Designing a nanobody against a WYL domain-containing protein

The target was a WYL domain-containing protein from Paenibacillus, possibly a single domain of it. Its site consisted mainly of strands, with a short helical stretch alongside.

Target sequence: MRMAMGQIIEIVYLDKAGKITQRKIEVLAIRDGRIRATCLTAGAPRVFLLSNILAWHPVRGQKYA

Starting nanobody (VHH): EVQLVESGGGLVQPGGSLTLSCAASGFSVSIHFMAWYRQAPGKKRELVAGINIMDLPVYDDSVKGRFTISRDNAKNSVYLQMNSLRAEDTAVYYCARLDFSPSSPARLVWGQGTLVTVSS

Predicted structure:
């Protein structure tokens, strides 16, 4: 499964505290082992480490109104 | 039927090395996050190392530089190379597969475990 710019995905992420978390993000850029994204729950930008993304799947083409 | 079978545990002196193996069946290790967890007596089961589908590893800080996770897709297996073992590494080690899909939240599927004892 490939990630792409503009895609909305749900990820399982290992945070700095070692906790497994789950969230929806919109991918803005993928570069240098990092994803710049918008966290859709918070509506704010965030950077995620690719190594800490444990799993993901696409969220079907939903647009937020 | 999904199975994870760990092997390679045993008794080892401090400073020694062991290689743990996790043989998987019923699924392909290449398309899942695979991990090693450990549980010492009286403690919670804790992540030791994991490897995602892009072959990028993560490690608990206590094992960085000493442990190496790897995946062999041809043998459908995951390994944990443990070097410079310490008494605090004594635990039952579990292989785990992460399940995650549009229809279900993240969940770990566990093997039976293999005991590692580090003692002088």
């Amino acid at each position: 499964m490939r990630m792409a710019m503009g895609q909305i995905i749900e990820i399982v992420y290992l945070d700095k505290a070692g906790k497994i978390t789950q969230r929806k993000i919109e991918v803005l850029a993928i570069r240098d082992g990092r994803i710049r994204a918008t966290c859709l729950t918070a509506g704010a930008p965030r950077v995620f480490l690719l190594s800490n993304i444990l799993a993901w799947h696409p969220v079907r083409g939903q647009k937020y109104a | 039927e999904v199975q994870l079978v760990e092997s390679g545990g045993g008794l080892v002196q401090p400073g020694g090395s062991l290689t743990l193996s996790c043989a998987a069946s019923g699924f392909s290790v290449s398309i899942h996050f695979m991990a090693w967890y450990r549980q010492a007596p009286g403690k919670k089961r804790e992540l030791v190392a994991g490897i995602n589908i892009m072959d990028l590893p993560v490690y608990d800080d206590s094992v960085k530089g000493r442990f190496t996770i790897s995946r062999d897709n041809a043998k459908n297996s995951v390994y944990l190379q443990m070097n410079s073992l310490r008494a605090e590494d004594t635990a039952v080690y579990y292989c785990a597969r992460l399940d995650f899909s549009p229809s279900s939240p993240a969940r770990l599927v566990w093997g039976q475990g293999t005991l590692v004892t580090v003692s002088s």

Every structure and effect described here was computed by a predictive model, not measured. Residues were numbered sequentially along each chain, not by an antibody scheme. All mutations were in the binder's three recognition loops, CDR1 to CDR3, and each mutant was compared with the parent sequence, meaning the best design up to that point.

1. The mutant with valine in place of Leu98 and leucine in place of Pro102 fell far below the parent sequence in predicted binding. In CDR3, Leu98 had rested against target Val12 and Leu54, and Pro102 against target His57. The mutant could not be placed reliably on the target, and the effects of shortening one side chain and removing a rigid proline could not be separated.

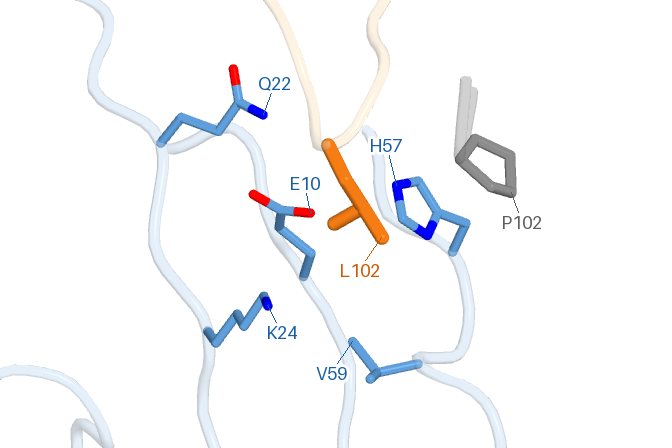
Leucine (orange) in place of Pro102 (gray), laid onto the earlier design's pose, with target residues including Glu10, His57 and Val59 in blue. These views use one predicted model apiece and draw its polar contacts as dashes; the description keeps to bonds found in a majority of the models.

2. Phenylalanine in place of Met54, with leucine in place of Phe100, seemed to diminish predicted affinity. In CDR2, Phe54 kept the contact with target Leu50 and added Met3. In CDR3, Leu100 still met target Val12, Ala55, Trp56 and His57 but lost Glu10, Ile11 and Gln22. Although binder Leu98 gained target Ala55, losing the broad ring at position 100 may have outweighed the additions.

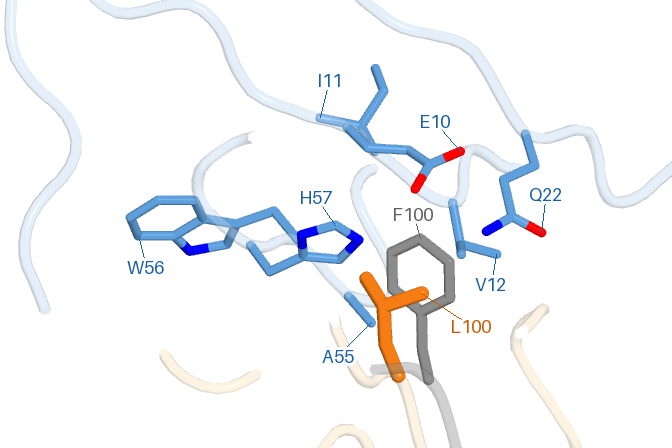
Leucine in place of Phe100, with target Glu10, Val12, Gln22, Trp56 and His57.

3. With tyrosine in place of Asn52, the binder was predicted to hold the target far less tightly. This CDR2 asparagine had hydrogen-bonded to the backbone of target Leu50 and Ile53. No dependable complex emerged, plausibly because a bulky ring could not reproduce the bonding geometry of a short amide.

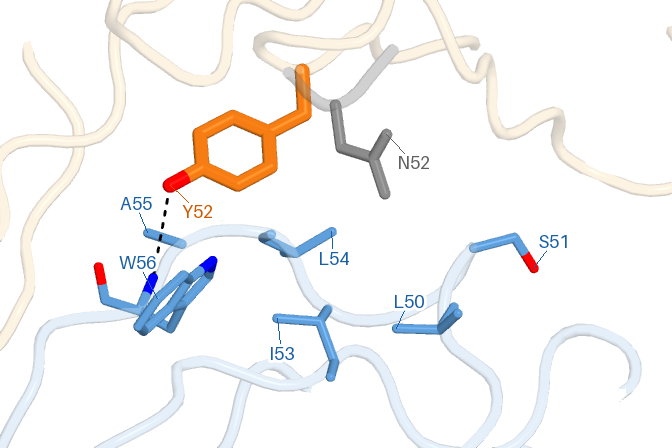
Tyrosine in place of binder Asn52, with target Leu50, Ser51, Ile53 and Leu54.

4. The mutant with serine in place of Asp99 roughly matched the parent sequence in predicted binding. Neither residue made a lasting contact from this CDR3 position, so the negative charge apparently contributed little. The mutation was not kept.

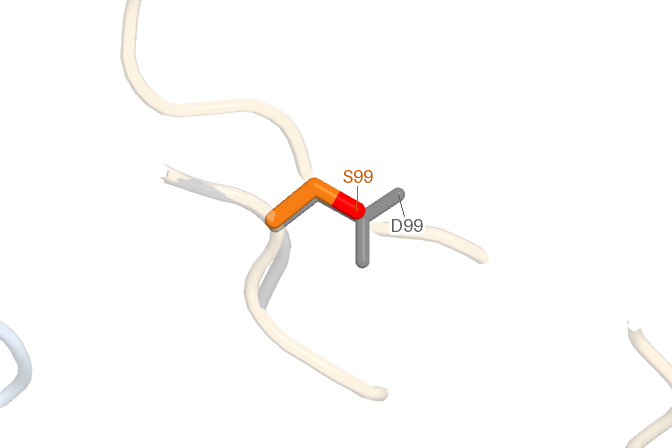
Serine in place of Asp99, with no target residue near enough to draw.

5. Serine in place of Asn52, with methionine in place of Leu98, appeared to lower computed affinity. Met98 preserved the contacts with target Val12 and Leu54, whereas Ser52 lost the backbone hydrogen bonds and only grazed target Ile53 and Leu54. Binder Val58 also left target Ser51, while binder Ser104 gained a backbone hydrogen bond to target Gln22. The lost bonds were the likelier cause, though methionine was not tested alone.

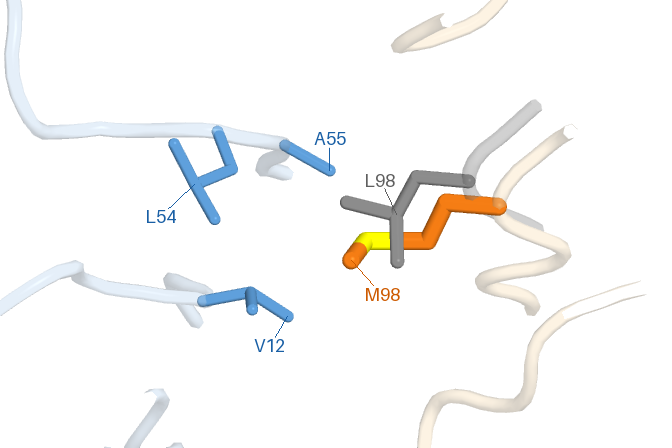
Methionine in place of Leu98, with target Val12, Leu54 and Ala55.

6. With serine in place of Leu98, the nanobody was expected to bind much less tightly. The model found no convincing arrangement of the two proteins. A small polar side chain presumably could not cover target Val12 and Leu54 as leucine had, which suggested that burying this hydrophobic patch mattered.

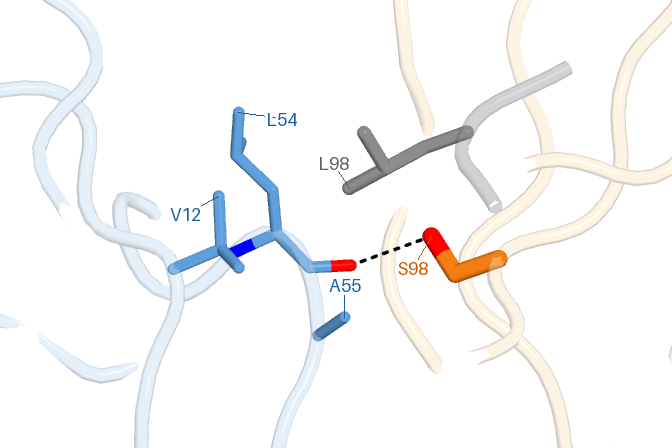
Serine in place of Leu98, with target Val12, Leu54 and Ala55.

7. The mutant with phenylalanine in place of Met54 and glycine in place of Ser103 outperformed the parent sequence in predicted binding. Phe54 again reached target Met3 as well as Leu50, and Gly103 in CDR3 brushed target Glu10, where serine had made no steady contact. Binder Asn52 gained a hydrogen bond to the backbone of target Ser51, and binder Ser104 a backbone bond to target Gln22. Wider hydrophobic contact, a more pliable loop or both may have helped. Both mutations were carried forward.

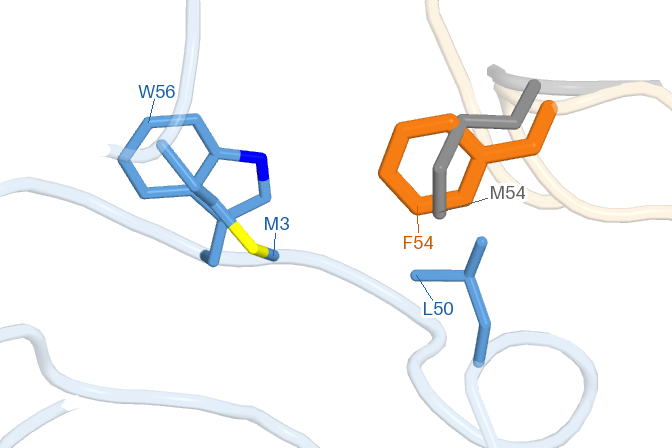
Phenylalanine in place of Met54, with target Met3, Leu50 and Trp56.

8. Leucine in place of Asn52 seemed to cut predicted affinity sharply. The asparagine had been bonding to the backbone of target Leu50, Ser51 and Ile53, and the mutant had no trustworthy placement. Leucine offered similar size without polar side-chain atoms, which pointed to hydrogen bonding as the requirement.

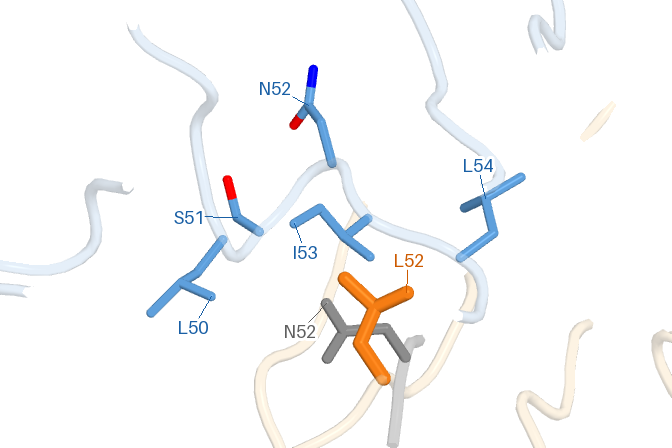
Leucine in place of binder Asn52, with target Leu50 through Leu54.

9. With glycine in place of Asn52, the binder was modelled as binding far more weakly. The hydrogen bonds to the target backbone disappeared, and glycine made no consistent contact of its own. Since glycine could crowd nothing, excess bulk alone was unlikely to explain the sensitivity of this position.

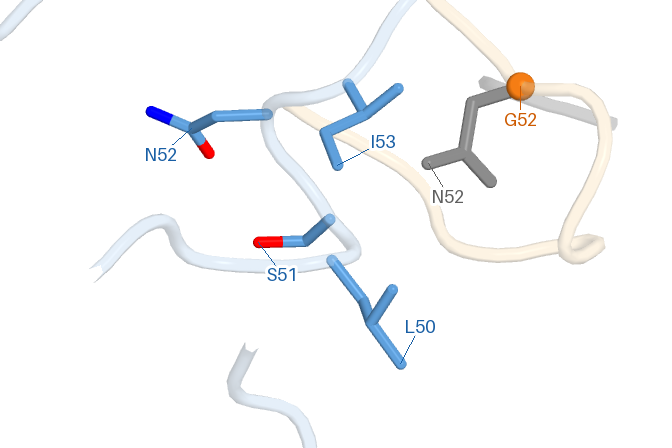
Glycine in place of binder Asn52, with target Leu50 through Ile53.

10. The mutant with leucine in place of Ala106 underperformed the parent sequence in predicted binding. This CDR3 position still touched target Val12, but both it and binder Ser104 lost their backbone hydrogen bonds to target Gln22. The larger side chain probably pushed the loop out of bonding range, illustrating how a side-chain mutation can cost main-chain interactions.

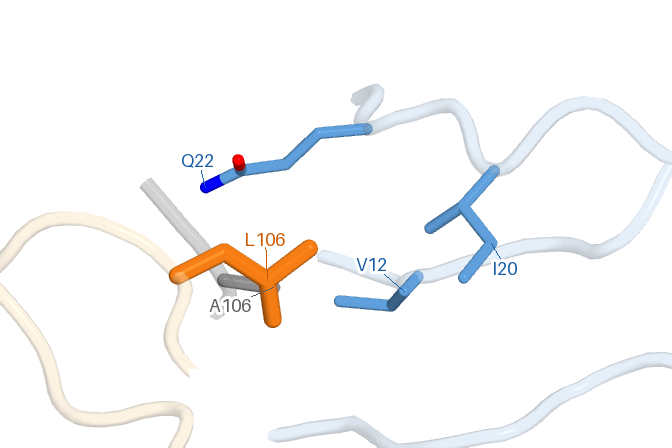
Leucine in place of Ala106, with target Val12, Ile20 and Gln22.

11. Serine in place of both Asn52 and Leu98 appeared to diminish computed affinity greatly. No reliable complex was obtained. The mutant lacked both the amide that had bonded to the target backbone and the leucine that had covered target Val12 and Leu54, consistent with the earlier large loss from Ser98 alone.

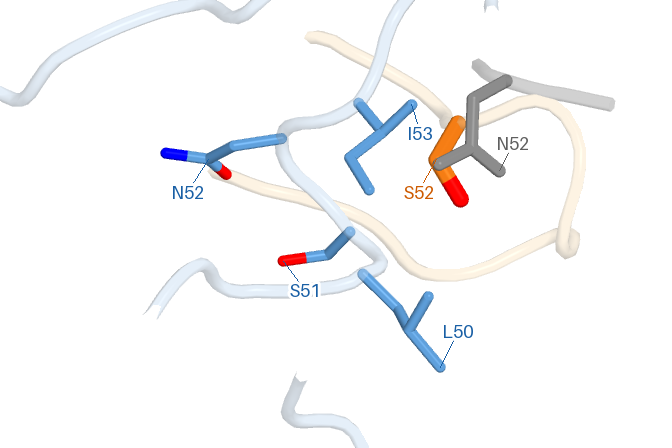
Serine in place of binder Asn52, with target Leu50 through Ile53.

12. With histidine in place of Leu56, the nanobody was predicted to bind much less tightly. Leucine in CDR2 had lain against target Leu50 and Ser51, and histidine retained only Ser51. The more polar ring was probably a poor partner for Leu50, and a new contact between binder Phe100 and target Ile11 did not compensate.

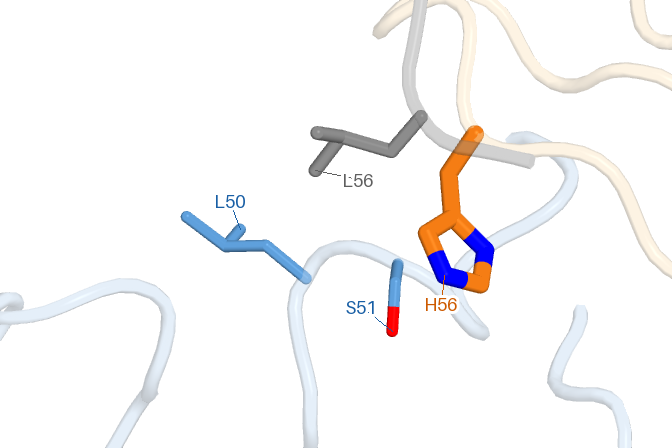
Histidine in place of Leu56, with target Leu50 and Ser51.

13. The mutant with threonine in place of Ser104 stood about level with the parent sequence in predicted binding. Either residue formed the backbone hydrogen bond from CDR3 to target Gln22, so the extra methyl group apparently mattered little. Serine was retained.

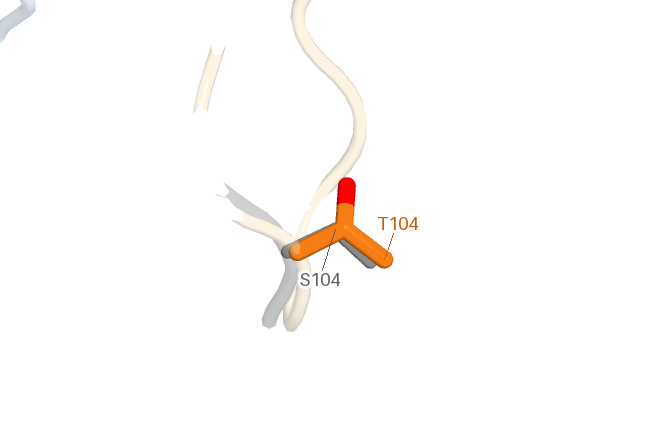
Threonine in place of Ser104, with no target residue close enough to be shown.

14. Lysine in place of Pro102 seemed to leave predicted affinity about intact. Lysine kept the contact with target His57, suggesting that the proline ring was dispensable. It also brought a positive charge near the like-charged target Arg60, with no evident net cost. The mutation was not adopted.

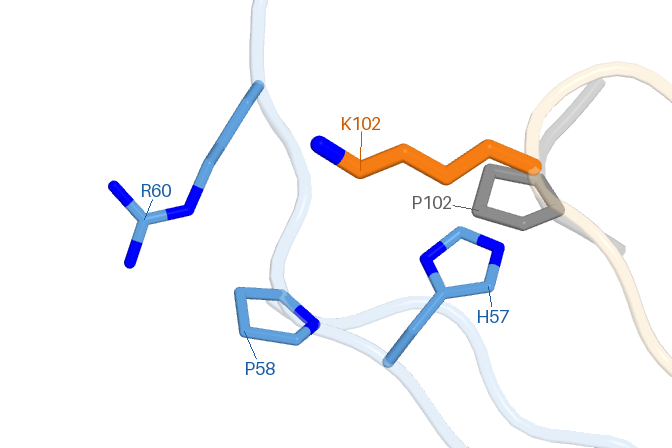
Lysine in place of Pro102, with target His57, Pro58 and Arg60.

15. With tryptophan in place of Phe33, the binder was expected to hold the target more tightly. Both aromatic residues reached from CDR1 to target Leu54, and binder Leu108 in CDR3 now also met target Ile20. The larger ring may have covered Leu54 more fully or helped position CDR3. Trp33 became part of the parent sequence.

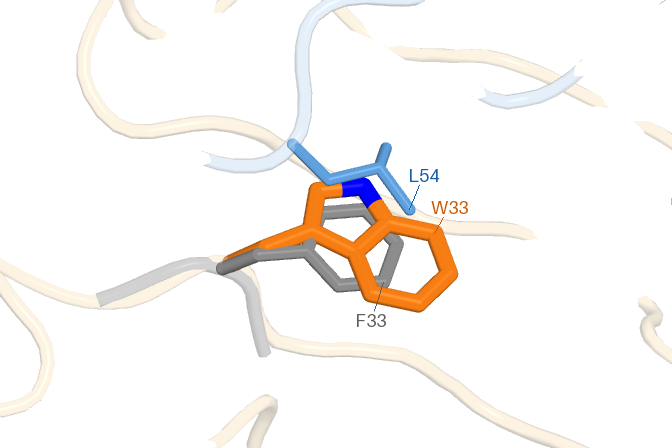
Tryptophan in place of Phe33, with target Leu54.

16. The mutant with tryptophan in place of Phe100 surpassed the parent sequence in predicted binding. Tryptophan lay against the same target residues: Glu10, Val12, Ala55, Trp56 and His57. Binder Phe54 additionally reached target Ile53, and binder Gly103 formed a backbone hydrogen bond to target Glu10. The broader ring plausibly fitted this strand surface better and settled the loops around it. The mutation was carried forward.

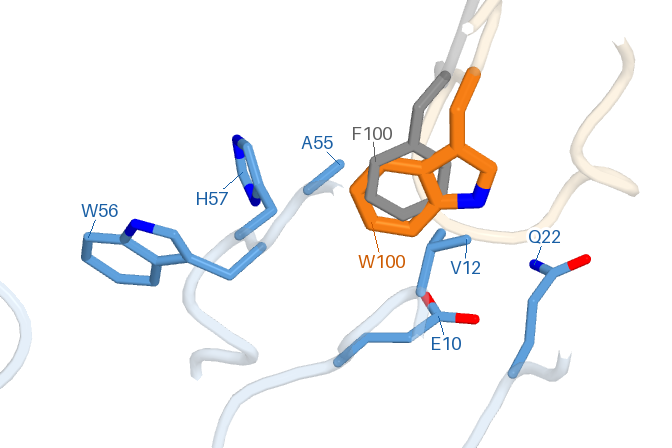
Tryptophan in place of Phe100, with target Glu10, Val12, Ala55, Trp56 and His57.

17. Valine in place of Trp33 appeared to reduce modelled affinity severely. Valine still touched target Leu54, but binder Val58, Leu98 and Leu108 lost target Ser51, Leu54 and Ile20, respectively. New contacts from binder Asn52 to target Leu54 and from binder Phe54 to target Trp56 did not make up for this. A large ring at position 33 therefore seemed to support other parts of the interface.

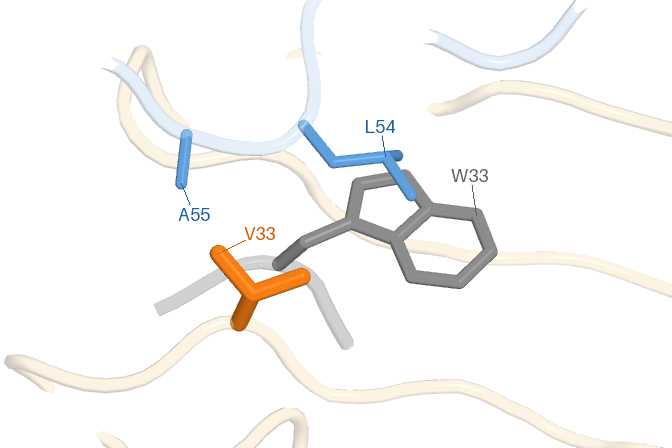
Valine in place of Trp33, with target Leu54 and Ala55.

18. With threonine in place of Asn52, the nanobody was predicted to bind less tightly. Threonine leaned on target Ser51 but made none of the backbone hydrogen bonds, and binder Phe54 lost target Ile53. Being small and polar was apparently insufficient without the reach and geometry of the amide.

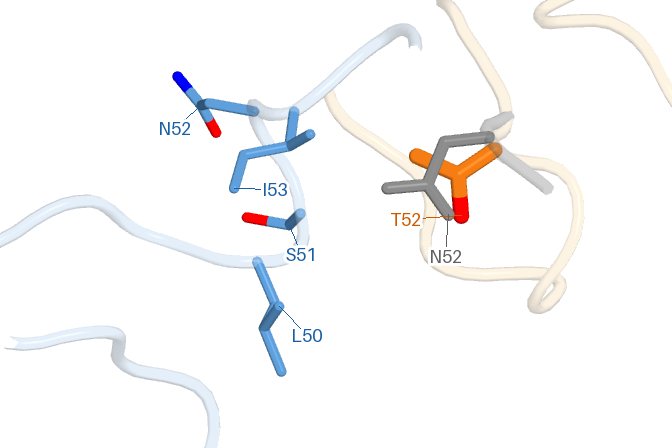
Threonine in place of binder Asn52, with target Leu50 through Ile53.

19. The mutant with tyrosine in place of Leu98 and serine in place of Pro105 fell far short of the parent sequence in predicted binding. Tyr98 kept target Val12 and Leu54 and added Ile20, while binder Trp100 gained target Gln22. However, Ser105 lost proline's faint touch on Gln22, binder Gly103 and Ser104 lost their backbone bonds to target Glu10 and Gln22, and binder Phe54 left target Ile53. Tyrosine's bulk, the loss of proline's rigidity or both may have distorted CDR3.

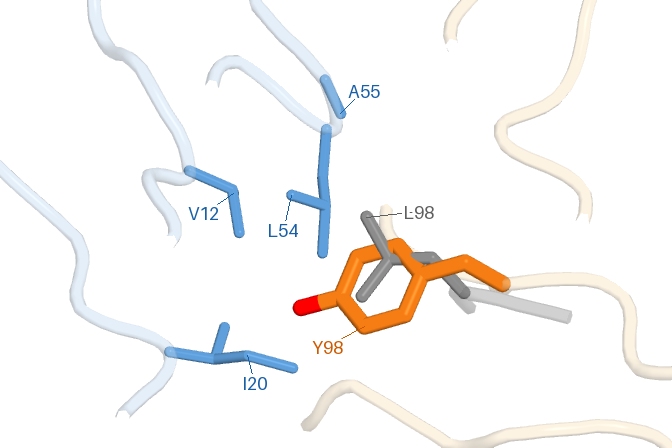
Tyrosine in place of Leu98, with target Val12, Ile20, Leu54 and Ala55.

The best design overall was mutant 16, with tryptophan in place of Phe33, phenylalanine in place of Met54, tryptophan in place of Phe100 and glycine in place of Ser103. Its interface was modelled with confidence, and its predicted binding far exceeded that of the starting nanobody.

Final sequence: EVQLVESGGGLVQPGGSLTLSCAASGFSVSIHWMAWYRQAPGKKRELVAGINIFDLPVYDDSVKGRFTISRDNAKNSVYLQMNSLRAEDTAVYYCARLDWSPGSPARLVWGQGTLVTVSS

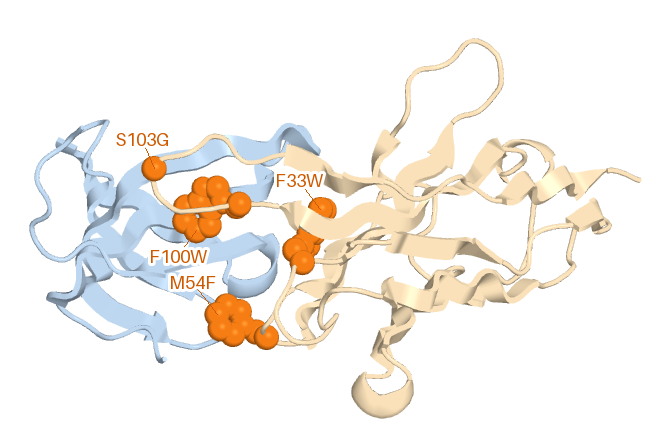
The whole final complex, with the target pale blue, the binder pale orange and the side chains that differed from the start as orange spheres.

Taken together, the predictions favored a binder that combined hydrophobic cover with precise backbone hydrogen bonds. They preferred asparagine at binder position 52, bonding to target Leu50, Ser51 and Ile53, and leucines at 56 and 98, the first against target Leu50 and the second against Val12 and Leu54. Tryptophan was the favored ring both at 33, over target Leu54, and at 100, across the strands. Phe54 and Gly103 were favored as a pair, and a small alanine at 106 suited the approach of CDR3 to target Gln22.

Binder positions 99, 102 and 104 tolerated the single mutations tried. The predictions argued against replacing binder Asn52, putting polar residues at 56 or 98, shrinking the ring at 33 and probably at 100, or adding bulk that might pull the CDR3 backbone away from its partners.